# A nanobody against a Trichoderma stress-response A/B barrel protein

The surface we are looking at is mostly helical. Small alanines and a few leucines offer places for a nonpolar side chain to rest, with charged residues nearby. It belongs to a stress-response A/B barrel domain-containing protein from Trichoderma, and the binder covering it is a nanobody.

Target sequence: MTQRVHRVTMFKLPKKEDQEKLLALYETVRDTSTKDGKPYILSMAVGACEPDQRSQGYDFAAKFEFASLEDMRYYDDECPAHQALKAAARSLDVGGLMTIYFKELLTGGI

Starting nanobody: QVQLVESGGGLVQPGGSLRLSCAASGFTSNIFLANWYRQVPGQGLEWVTSILDSGTTYYADSVKGRFTVSRDNPKSTVSLQMNSLKPEDTGVYYCMAIFLGESRRAHWGQGTQVTVSS

Folding the sequences together gives this model.
Amino acid sequence: MTQRVHRVTMFKLPKKEDQEKLLALYETVRDTSTKDGKPYILSMAVGACEPDQRSQGYDFAAKFEFASLEDMRYYDDECPAHQALKAAARSLDVGGLMTIYFKELLTGGI
Amino acid sequence: QVQLVESGGGLVQPGGSLRLSCAASGFTSNIFLANWYRQVPGQGLEWVTSILDSGTTYYADSVKGRFTVSRDNPKSTVSLQMNSLKPEDTGVYYCMAIFLGESRRAHWGQGTQVTVSS
């Protein structure tokens, strides 16, 4: 079995309007992202966070899965859909941003 | 019913100029975001520029200072002024626009050919 690479990006978006715009940007990534003409993002979930003090002000998150570090780095560096999202996101009032990624060490669930 | 149509491509000598246009029709909301991409021969798709509903613009490093994107909201059009064109700018230019409040938010035109050659 190949280990998937998981990527989590969390945002602080104090304006509700900016969360709606960012969601629309991620919808276009879902619909238009390709590598060599083929879809390459294995899984994607994006949403506004439920209120919780432990979230430390983060209120929007995006979780992606890739087949490899190569595909995750293509998303970072080459993917035109992601480049367009990054450009547009510069106009949002982003109060904080954190991105982490990791290879699976343990999986589970139903 | 809804569509984006690019126009304005053509053949031009190095150092010349072209103005591309992207016209939106049939949509019930304004363009939230428009992008220009290009397909350069021998390379993949490349992001060129973005313009937001606010009028804020962003450019790839390779075109900064030479290209200017603008929009005309009453006409539902986005334009790309391309100056000081180089052979490296040759490619098919695509307009993509995002509309908030639509079931399918992202729409693409069919592309317009730009050829920069002596």
């Amino acid at each position: 079995m190949t280990q998937r690479v998981h990527r989590v990006t969390m945002f602080k978006l104090p304006k509700k309007e900016d969360q709606e715009k960012l969601l629309a940007l991620y919808e276009t990534v879902r619909d238009t992202s390709t590598k060599d003409g083929k879809p390459y993002i294995l899984s994607m979930a994006v949403g506004a966070c439920e209120p919780d003090q432990r979230s430390q002000g983060y209120d929007f998150a995006a979780k992606f899965e890739f087949a490899s570090l190569e595909d995750m780095r293509y998303y970072d560096d080459e993917c035109p859909a992601h480049q367009a999202l990054k450009a547009a996101a510069r106009s949002l009032d982003v109060g904080g941003l954190m991105t982490i990624y990791f290879k699976e060490l343990l999986t589970g669930g139903i | 019913q809804v569509q984006l149509v690019e126009s304005g491509g053509g053949l031009v000598q190095p150092g010349g100029s072209l103005r591309l246009s992207c016209a939106a029709s049939g949509f019930t909301s304004n363009i939230f975001l428009a992008n220009w991409y290009r397909q350069v021969p021998g390379q993949g798709l490349e992001w060129v520029t973005s313009i937001l509903d606010s009028g804020t613009t962003y450019y790839a490093d390779s075109v900064k200072g030479r290209f200017t994107v603008s929009r005309d909201n009453p006409k539902s059009t986005v334009s790309l002024q391309m100056n000081s064109l180089k052979p490296e700018d040759t490619g098919v230019y695509y307009c993509m626009a995002i509309f908030l409040g639509e079931s399918r938010r992202a729409h693409w035109g069919q592309g317009t050919q730009v050829t920069v050659s002596s």

Every structure and every verdict on binding here is a computed prediction, with no measurement behind it. Residues are numbered sequentially along each chain, without an antibody numbering scheme.

At the outset, the binder's CDR1 loop meets the target's Lys21, Leu25 and Ala88. CDR2 lies by target Ala87, Arg90 and Ser91, CDR3 crosses target Ala24, Glu27 and Thr28, and framework residues add further contacts. We compare each mutant with the best design so far, which we call the reference. All changes are in the binder.

## I31R/L52F

Ile31 in CDR1 has no steady contact with the target, and Leu52 in CDR2 only grazes target Ala88 and Ser91. The mutant is predicted to bind far worse. It has no reliable pose, so we cannot tell whether the new charge or the new ring is responsible.

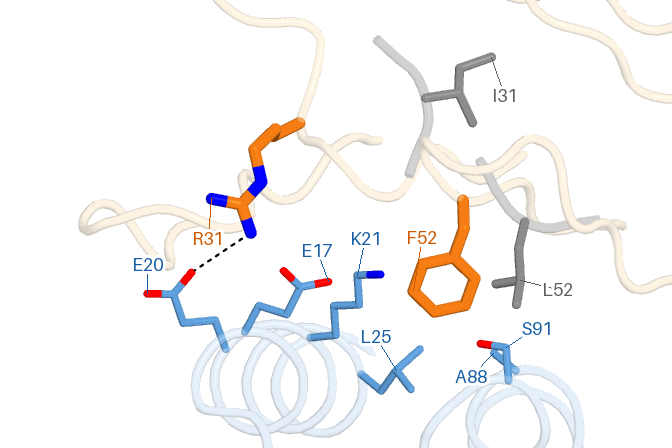
I31R/L52F near target Lys21, Leu25, Ala88 and Ser91, with old side chains gray, new ones orange and target residues blue. In every panel, a dashed line is a polar contact in that particular model; the text goes by what most predictions agree on, which may be fewer bonds.

## L33I/I98V

Leu33 in CDR1 rests on target Ala88, while Ile98 in CDR3 leans on target Thr28. The calculation disfavors this pair and cannot place the binder with confidence. Both changes preserve nonpolar character, so shape may matter: isoleucine branches closer to the backbone than leucine, and valine is shorter than isoleucine.

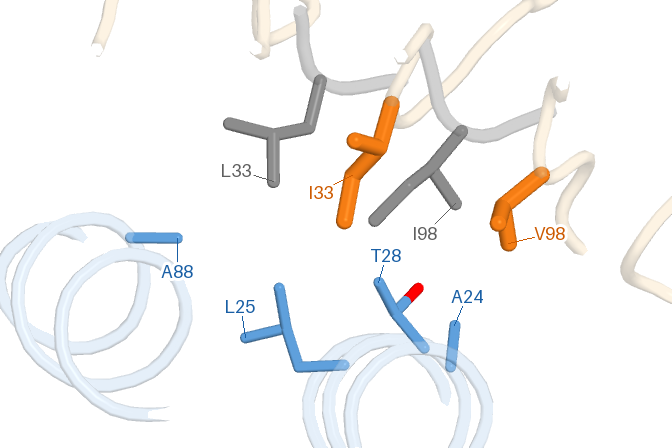
L33I/I98V with target Ala24, Leu25, Thr28 and Ala88.

## L33W/L100V

Now Leu33, over target Ala88, becomes tryptophan, and CDR3's Leu100, which brushes target Ala24, becomes valine. Predicted binding is worse, and the pose is uncertain. Tryptophan may be too large here, although the valine could also contribute.

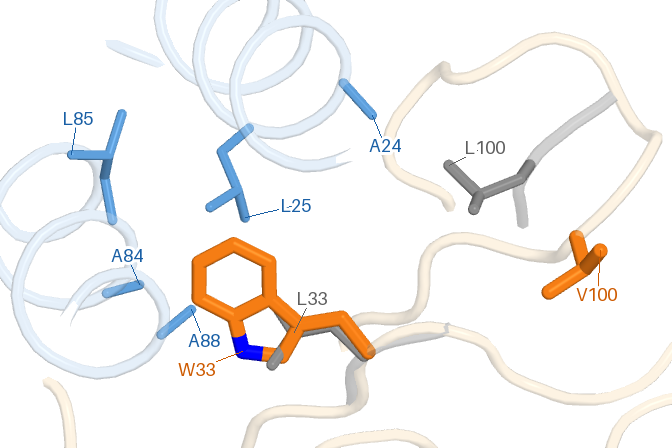
L33W/L100V laid onto the reference pose, near target Ala24, Leu25, Ala84 and Ala88.

## F32W/G101S

Phe32 in CDR1 lies against target Lys21 and Leu25, and Gly101 in CDR3 makes no lasting contact. This mutant is predicted to bind better and becomes the reference.

Trp32 keeps those partners and reaches target Leu92 as well, while Ser101 stays out of contact. Elsewhere, binder Ile98 meets target Ala24, and binder Arg104 forms a salt bridge with target Glu20. Binder Tyr37 leaves target Pro80, and binder Tyr58 loses its hydrogen bond to the target's Ser91 backbone. The broader ring plausibly covers more nonpolar surface, but serine could be reshaping CDR3, so the credit stays with the pair.

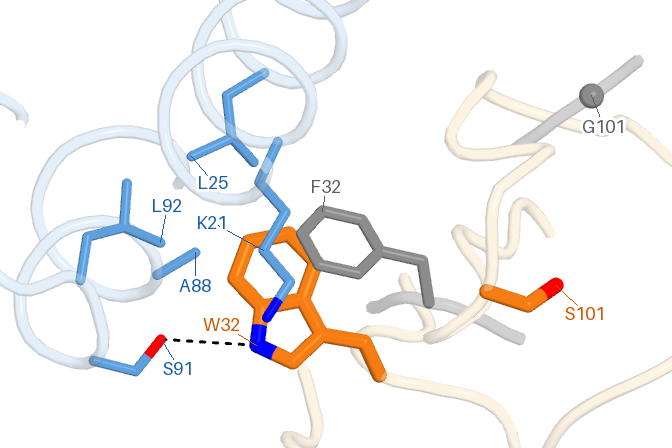
F32W/G101S with target Lys21, Leu25 and Leu92.

## R104G

Arg104 in CDR3 lies along target Glu20 and pairs with its charge. With glycine there, the mutant is strongly disfavored by the calculation. Gly104 only skims target Glu20 and Ala24, and the neighboring binder Arg105 loses its salt bridge to target Glu27. The likely cost is both a missing charge and a looser loop.

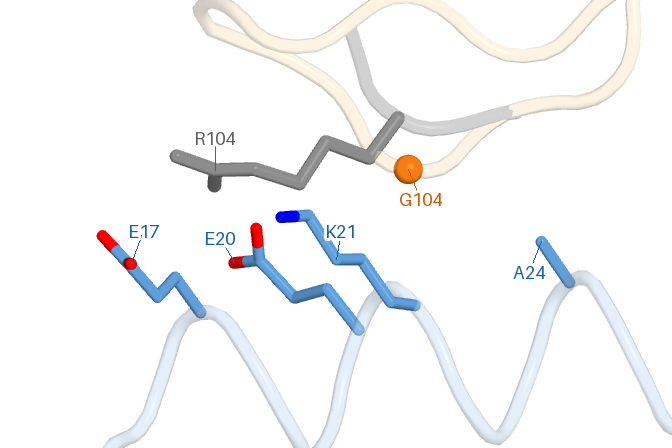
R104G with target Glu17, Glu20, Lys21 and Ala24.

## I31R

Here Ile31, still without a steady target contact, becomes arginine on its own. The mutant is predicted to bind much worse, with no dependable pose. Contacts do not explain this. Arginine might be repelled by target Lys21, or isoleucine might support the shape of CDR1.

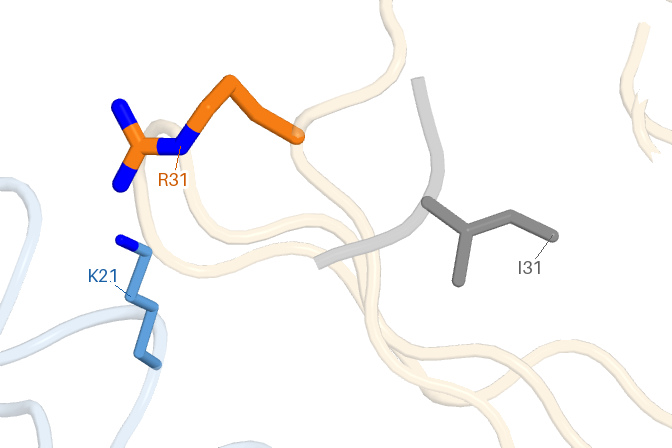
I31R laid onto the reference pose, beside target Lys21.

## L33F/I98F

Phenylalanine replaces both Leu33, on target Ala88, and Ile98, now on target Ala24. The calculation comes out heavily against this mutant and finds no convincing pose. Alanines let a partner approach a helix closely, so bulky rings may hold the surfaces apart.

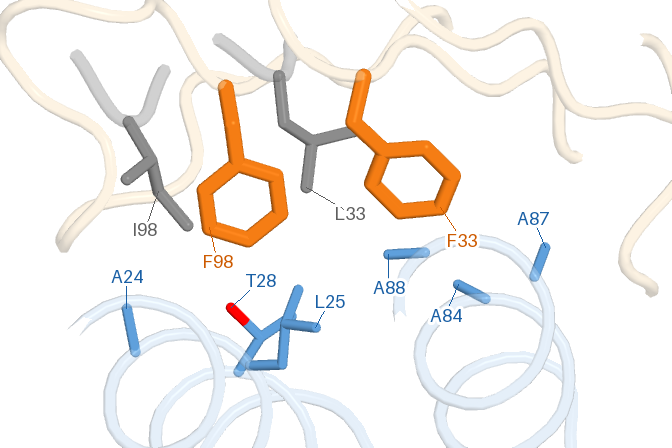
L33F/I98F with target Ala24, Leu25, Thr28 and Ala88.

## A106G

Ala106 in CDR3 makes only glancing contact with target Glu27 and Thr28. Removing its methyl group gives a mutant predicted to bind far worse. Gly106 just brushes Thr28, and binder Arg105 again loses its salt bridge to target Glu27. Glycine allows many backbone conformations, so the loop may no longer hold its neighbor in position.

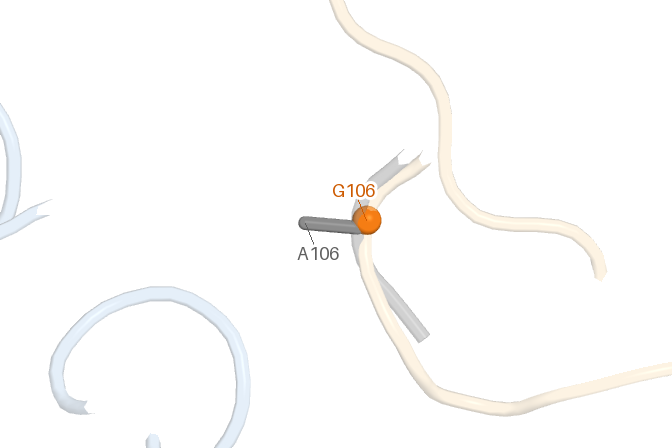
A106G, with the earlier binder laid onto the new pose and no target residue near enough to draw.

## L33Y/Y58M

Leu33 sits on target Ala88, and Tyr58 in CDR2 sits on target Ala87. This combination is strongly disfavored by the calculation.

Locally, Tyr33 looks busy: it touches target Leu25 and Ala88 and hydrogen-bonds to the target's Ala84 backbone. Met58 stays on Ala87. Yet the salt bridge from binder Arg105 to target Glu27 disappears. Perhaps making room for the ring shifts the binder, at a cost that local contacts cannot repay.

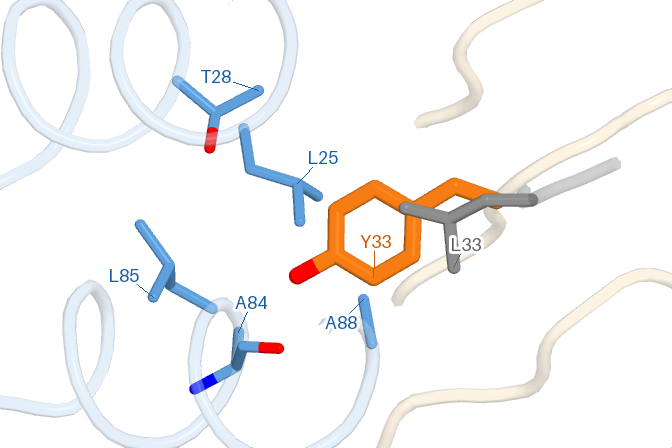
L33Y with target Leu25, Thr28, Ala84 and Ala88.

## L33Y/R104K

Tyrosine again replaces Leu33 over target Ala88, this time with lysine replacing Arg104, the partner of target Glu20. Predicted binding falls sharply, and no trustworthy pose emerges. Lysine keeps the positive charge, but with Tyr33 present we cannot say whether it could stand in for arginine.

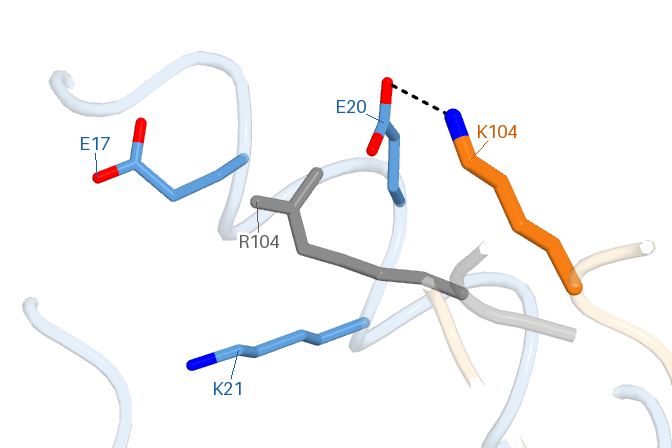
R104K with target Glu17, Glu20 and Lys21.

## W32D/R105Y

Trp32 covers target Lys21, Leu25 and Leu92, and Arg105 bridges to target Glu27. The mutant is predicted to bind far worse and cannot be placed reliably. Either change could hurt, since aspartate offers a charge to a largely nonpolar patch and tyrosine cannot form a salt bridge with glutamate.

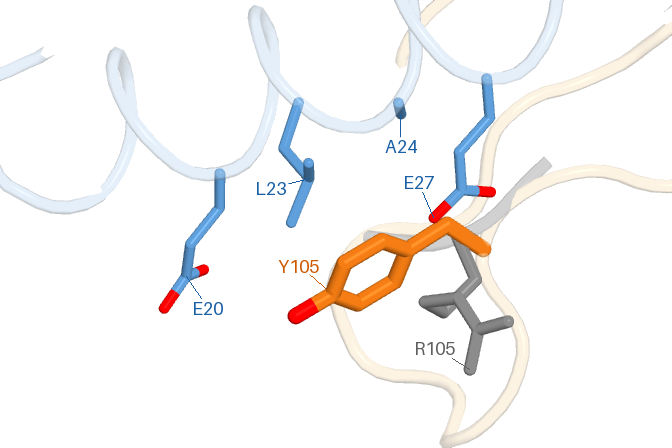
R105Y with target Glu20, Leu23, Ala24 and Glu27.

## S50G

Ser50 in CDR2 has no steady contact with the target. The calculation favors glycine here, and this mutant becomes the reference. Gly50 makes no steady contact either, but binder Tyr58 gains a hydrogen bond to the target's Ala87 backbone. The effect appears indirect: removing the side chain may let nearby residues settle against the helix.

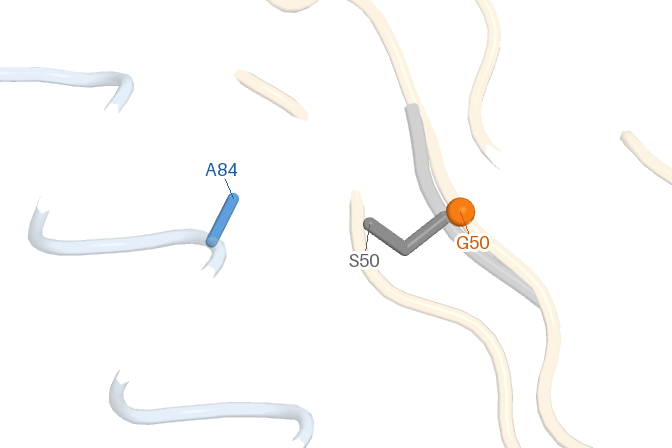
S50G near target Ala84.

## L33H/N35Y

Both changes are in CDR1, where Leu33 contacts target Ala88 and Asn35 lightly touches target Ala84. The result is much worse predicted binding and an uncertain pose. Rings with polar groups may crowd these alanines without finding hydrogen-bond partners.

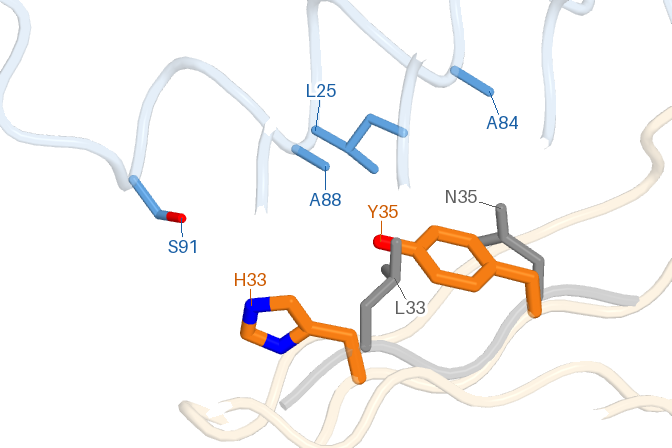
L33H/N35Y laid onto the reference pose, near target Leu25, Ala84 and Ala88.

## L52F

Leu52, at the fringe of target Ala88 and Ser91, now becomes phenylalanine alone. This mutant is heavily disfavored by the calculation. Phe52 does settle on target Ala87 and Ala88, but binder Leu33 loses Ala88, and binder Tyr58 loses its hydrogen bond to Ala87. The ring seems to gain its place by displacing its neighbors.

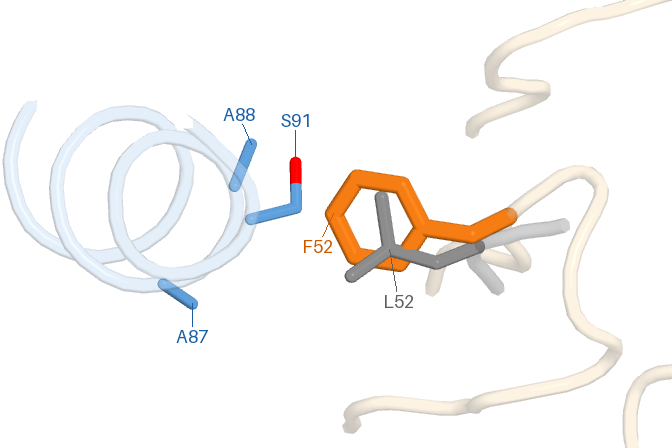
L52F with target Ala87, Ala88 and Ser91.

## W32Q

Glutamine takes the place of Trp32, which spans target Lys21, Leu25 and Leu92. The mutant is predicted to bind far worse, without a credible pose. This single change shows that the position matters, probably because a flexible polar side chain cannot cover the leucines as a broad ring does.

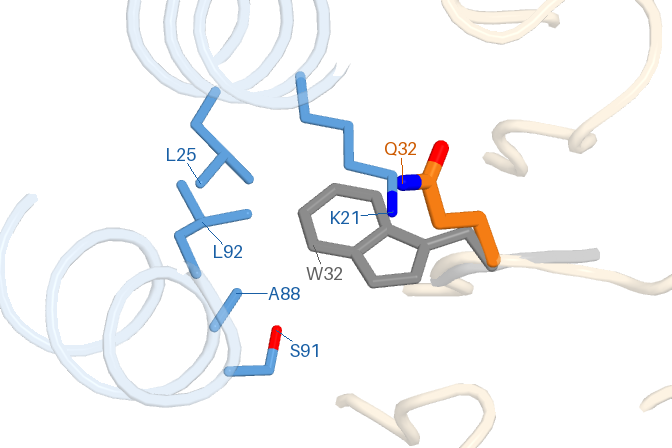
W32Q laid onto the reference pose, near target Lys21, Leu25 and Leu92.

## W32F/Y58L

Trp32, on that same patch, returns to phenylalanine, while Tyr58, which touches target Ala87 and bonds to its backbone, becomes leucine. The calculation strongly disfavors the pair and leaves the pose unresolved. A smaller ring may miss target Leu92, as it does in the starting design, and leucine has no hydroxyl to offer a hydrogen bond.

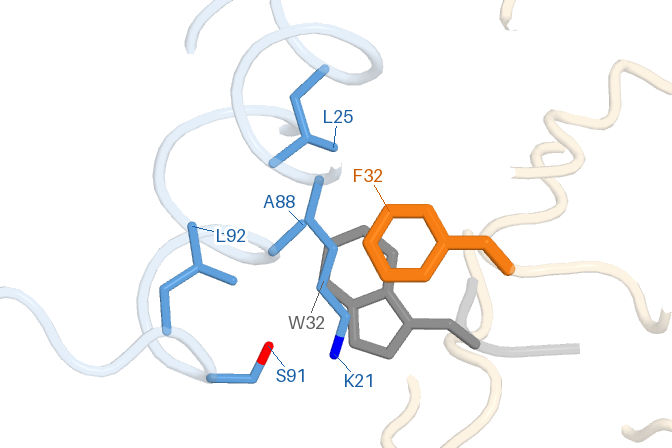
W32F with target Lys21, Leu25 and Leu92.

## W32Y/R104G

This mutant swaps Trp32, over target Lys21, Leu25 and Leu92, for tyrosine, and Arg104, paired with target Glu20, for glycine. It is predicted to bind much worse, and its placement is unreliable. R104G is already costly alone, so we learn little about tyrosine.

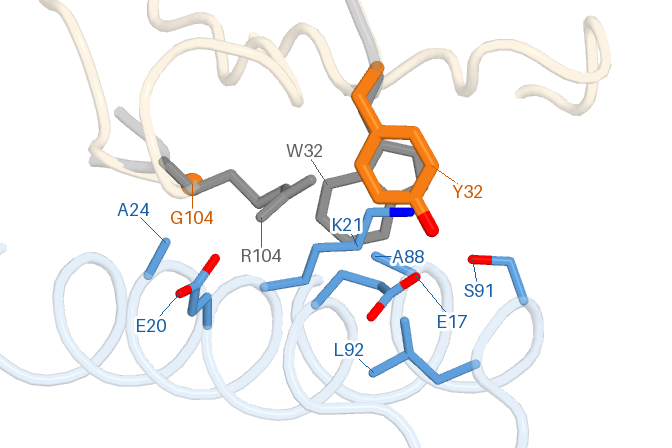
W32Y/R104G laid onto the reference pose, near target Glu20, Lys21 and Leu92.

## Y58N/A106P

Tyr58 rests on target Ala87 and hydrogen-bonds to its backbone, while Ala106 skims target Glu27 and Thr28. This mutant is favored by the calculation and takes over as the reference.

Asn58 stays against Ala87 and now hydrogen-bonds to target Arg90. Pro106 nestles against target Ala24, Glu27 and Thr28. Proline restricts the backbone and adds nonpolar surface, the opposite of glycine, which would fit both results at this position. Still, the asparagine has a useful-looking contact of its own, and we cannot divide the gain between them.

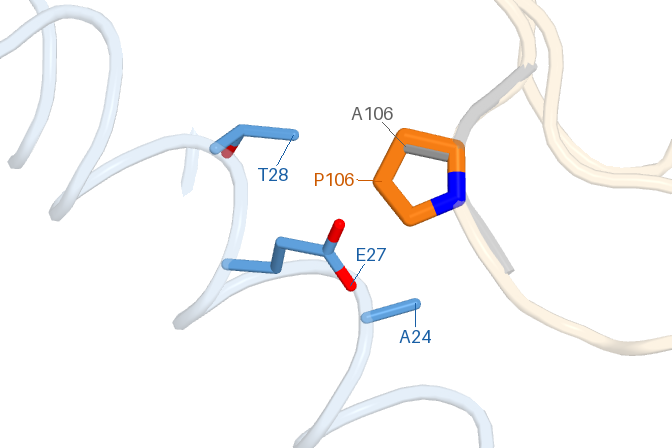
A106P with target Ala24, Glu27 and Thr28.

## L33F/R104L

Leu33 remains on target Ala88, and Arg104 now lies against target Glu17 and Glu20, with a salt bridge to the latter. With both replaced, the mutant is predicted to bind far worse.

Phe33 touches target Leu25 and Ala88, and Leu104 touches target Glu20 and Lys21 but cannot pair with a charge. Binder Trp47 gains target Gln83, while binder Pro106 loses target Ala24. The added nonpolar contacts apparently do not make up for the missing salt bridge and altered fit.

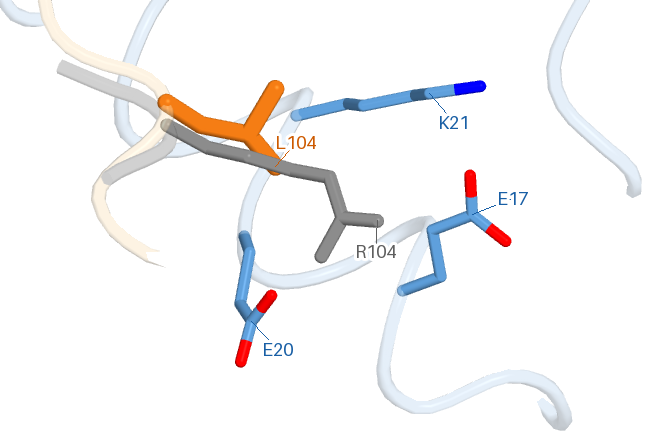
R104L with target Glu17, Glu20 and Lys21.

## The resulting design

The best design overall carries F32W/S50G/Y58N/G101S/A106P. It is predicted to bind far better than the starting nanobody, and its interface is modelled with confidence.

Final nanobody: QVQLVESGGGLVQPGGSLRLSCAASGFTSNIWLANWYRQVPGQGLEWVTGILDSGTTNYADSVKGRFTVSRDNPKSTVSLQMNSLKPEDTGVYYCMAIFLSESRRPHWGQGTQVTVSS

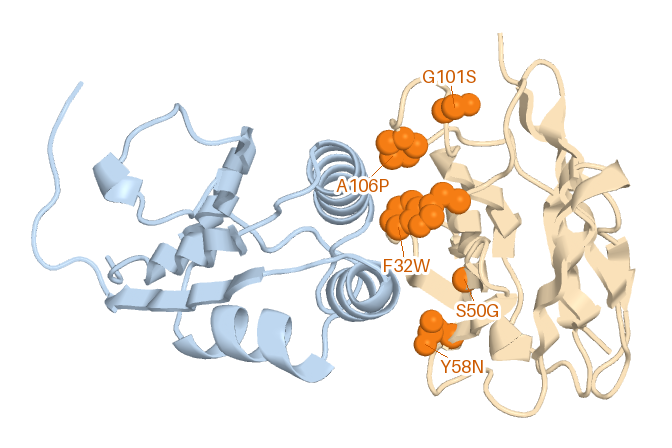
The whole final complex, with the target pale blue, the binder pale orange and side chains that differ from the start as orange spheres.

## What this target wants

The predictions favor a broad aromatic side chain at binder position 32, where tryptophan covers target Lys21, Leu25 and Leu92. Around target Ala88, they favor the leucines at binder positions 33 and 52. Every replacement of Leu33 is disfavored, though always alongside another change. Nearby, the preferred design has glycine at binder position 50 and an asparagine at 58 that reaches target Arg90.

In CDR3, the calculation favors keeping Arg104 and Arg105 opposite target Glu20 and Glu27, with the more direct evidence for Arg104. Binder Ile98 and Pro106 supply compact nonpolar contact around target Ala24. The framework completes the modelled interface, with binder Trp47 on target Pro80 and Ala84, and binder Tyr37, Leu45 and Trp108 on target Thr32.

The predictions argue against extra rings over the target's alanines, glutamine or aspartate at binder position 32, arginine at 31, and glycine at 104 or 106. They favor side chains that fit this surface while leaving their neighbors' contacts intact.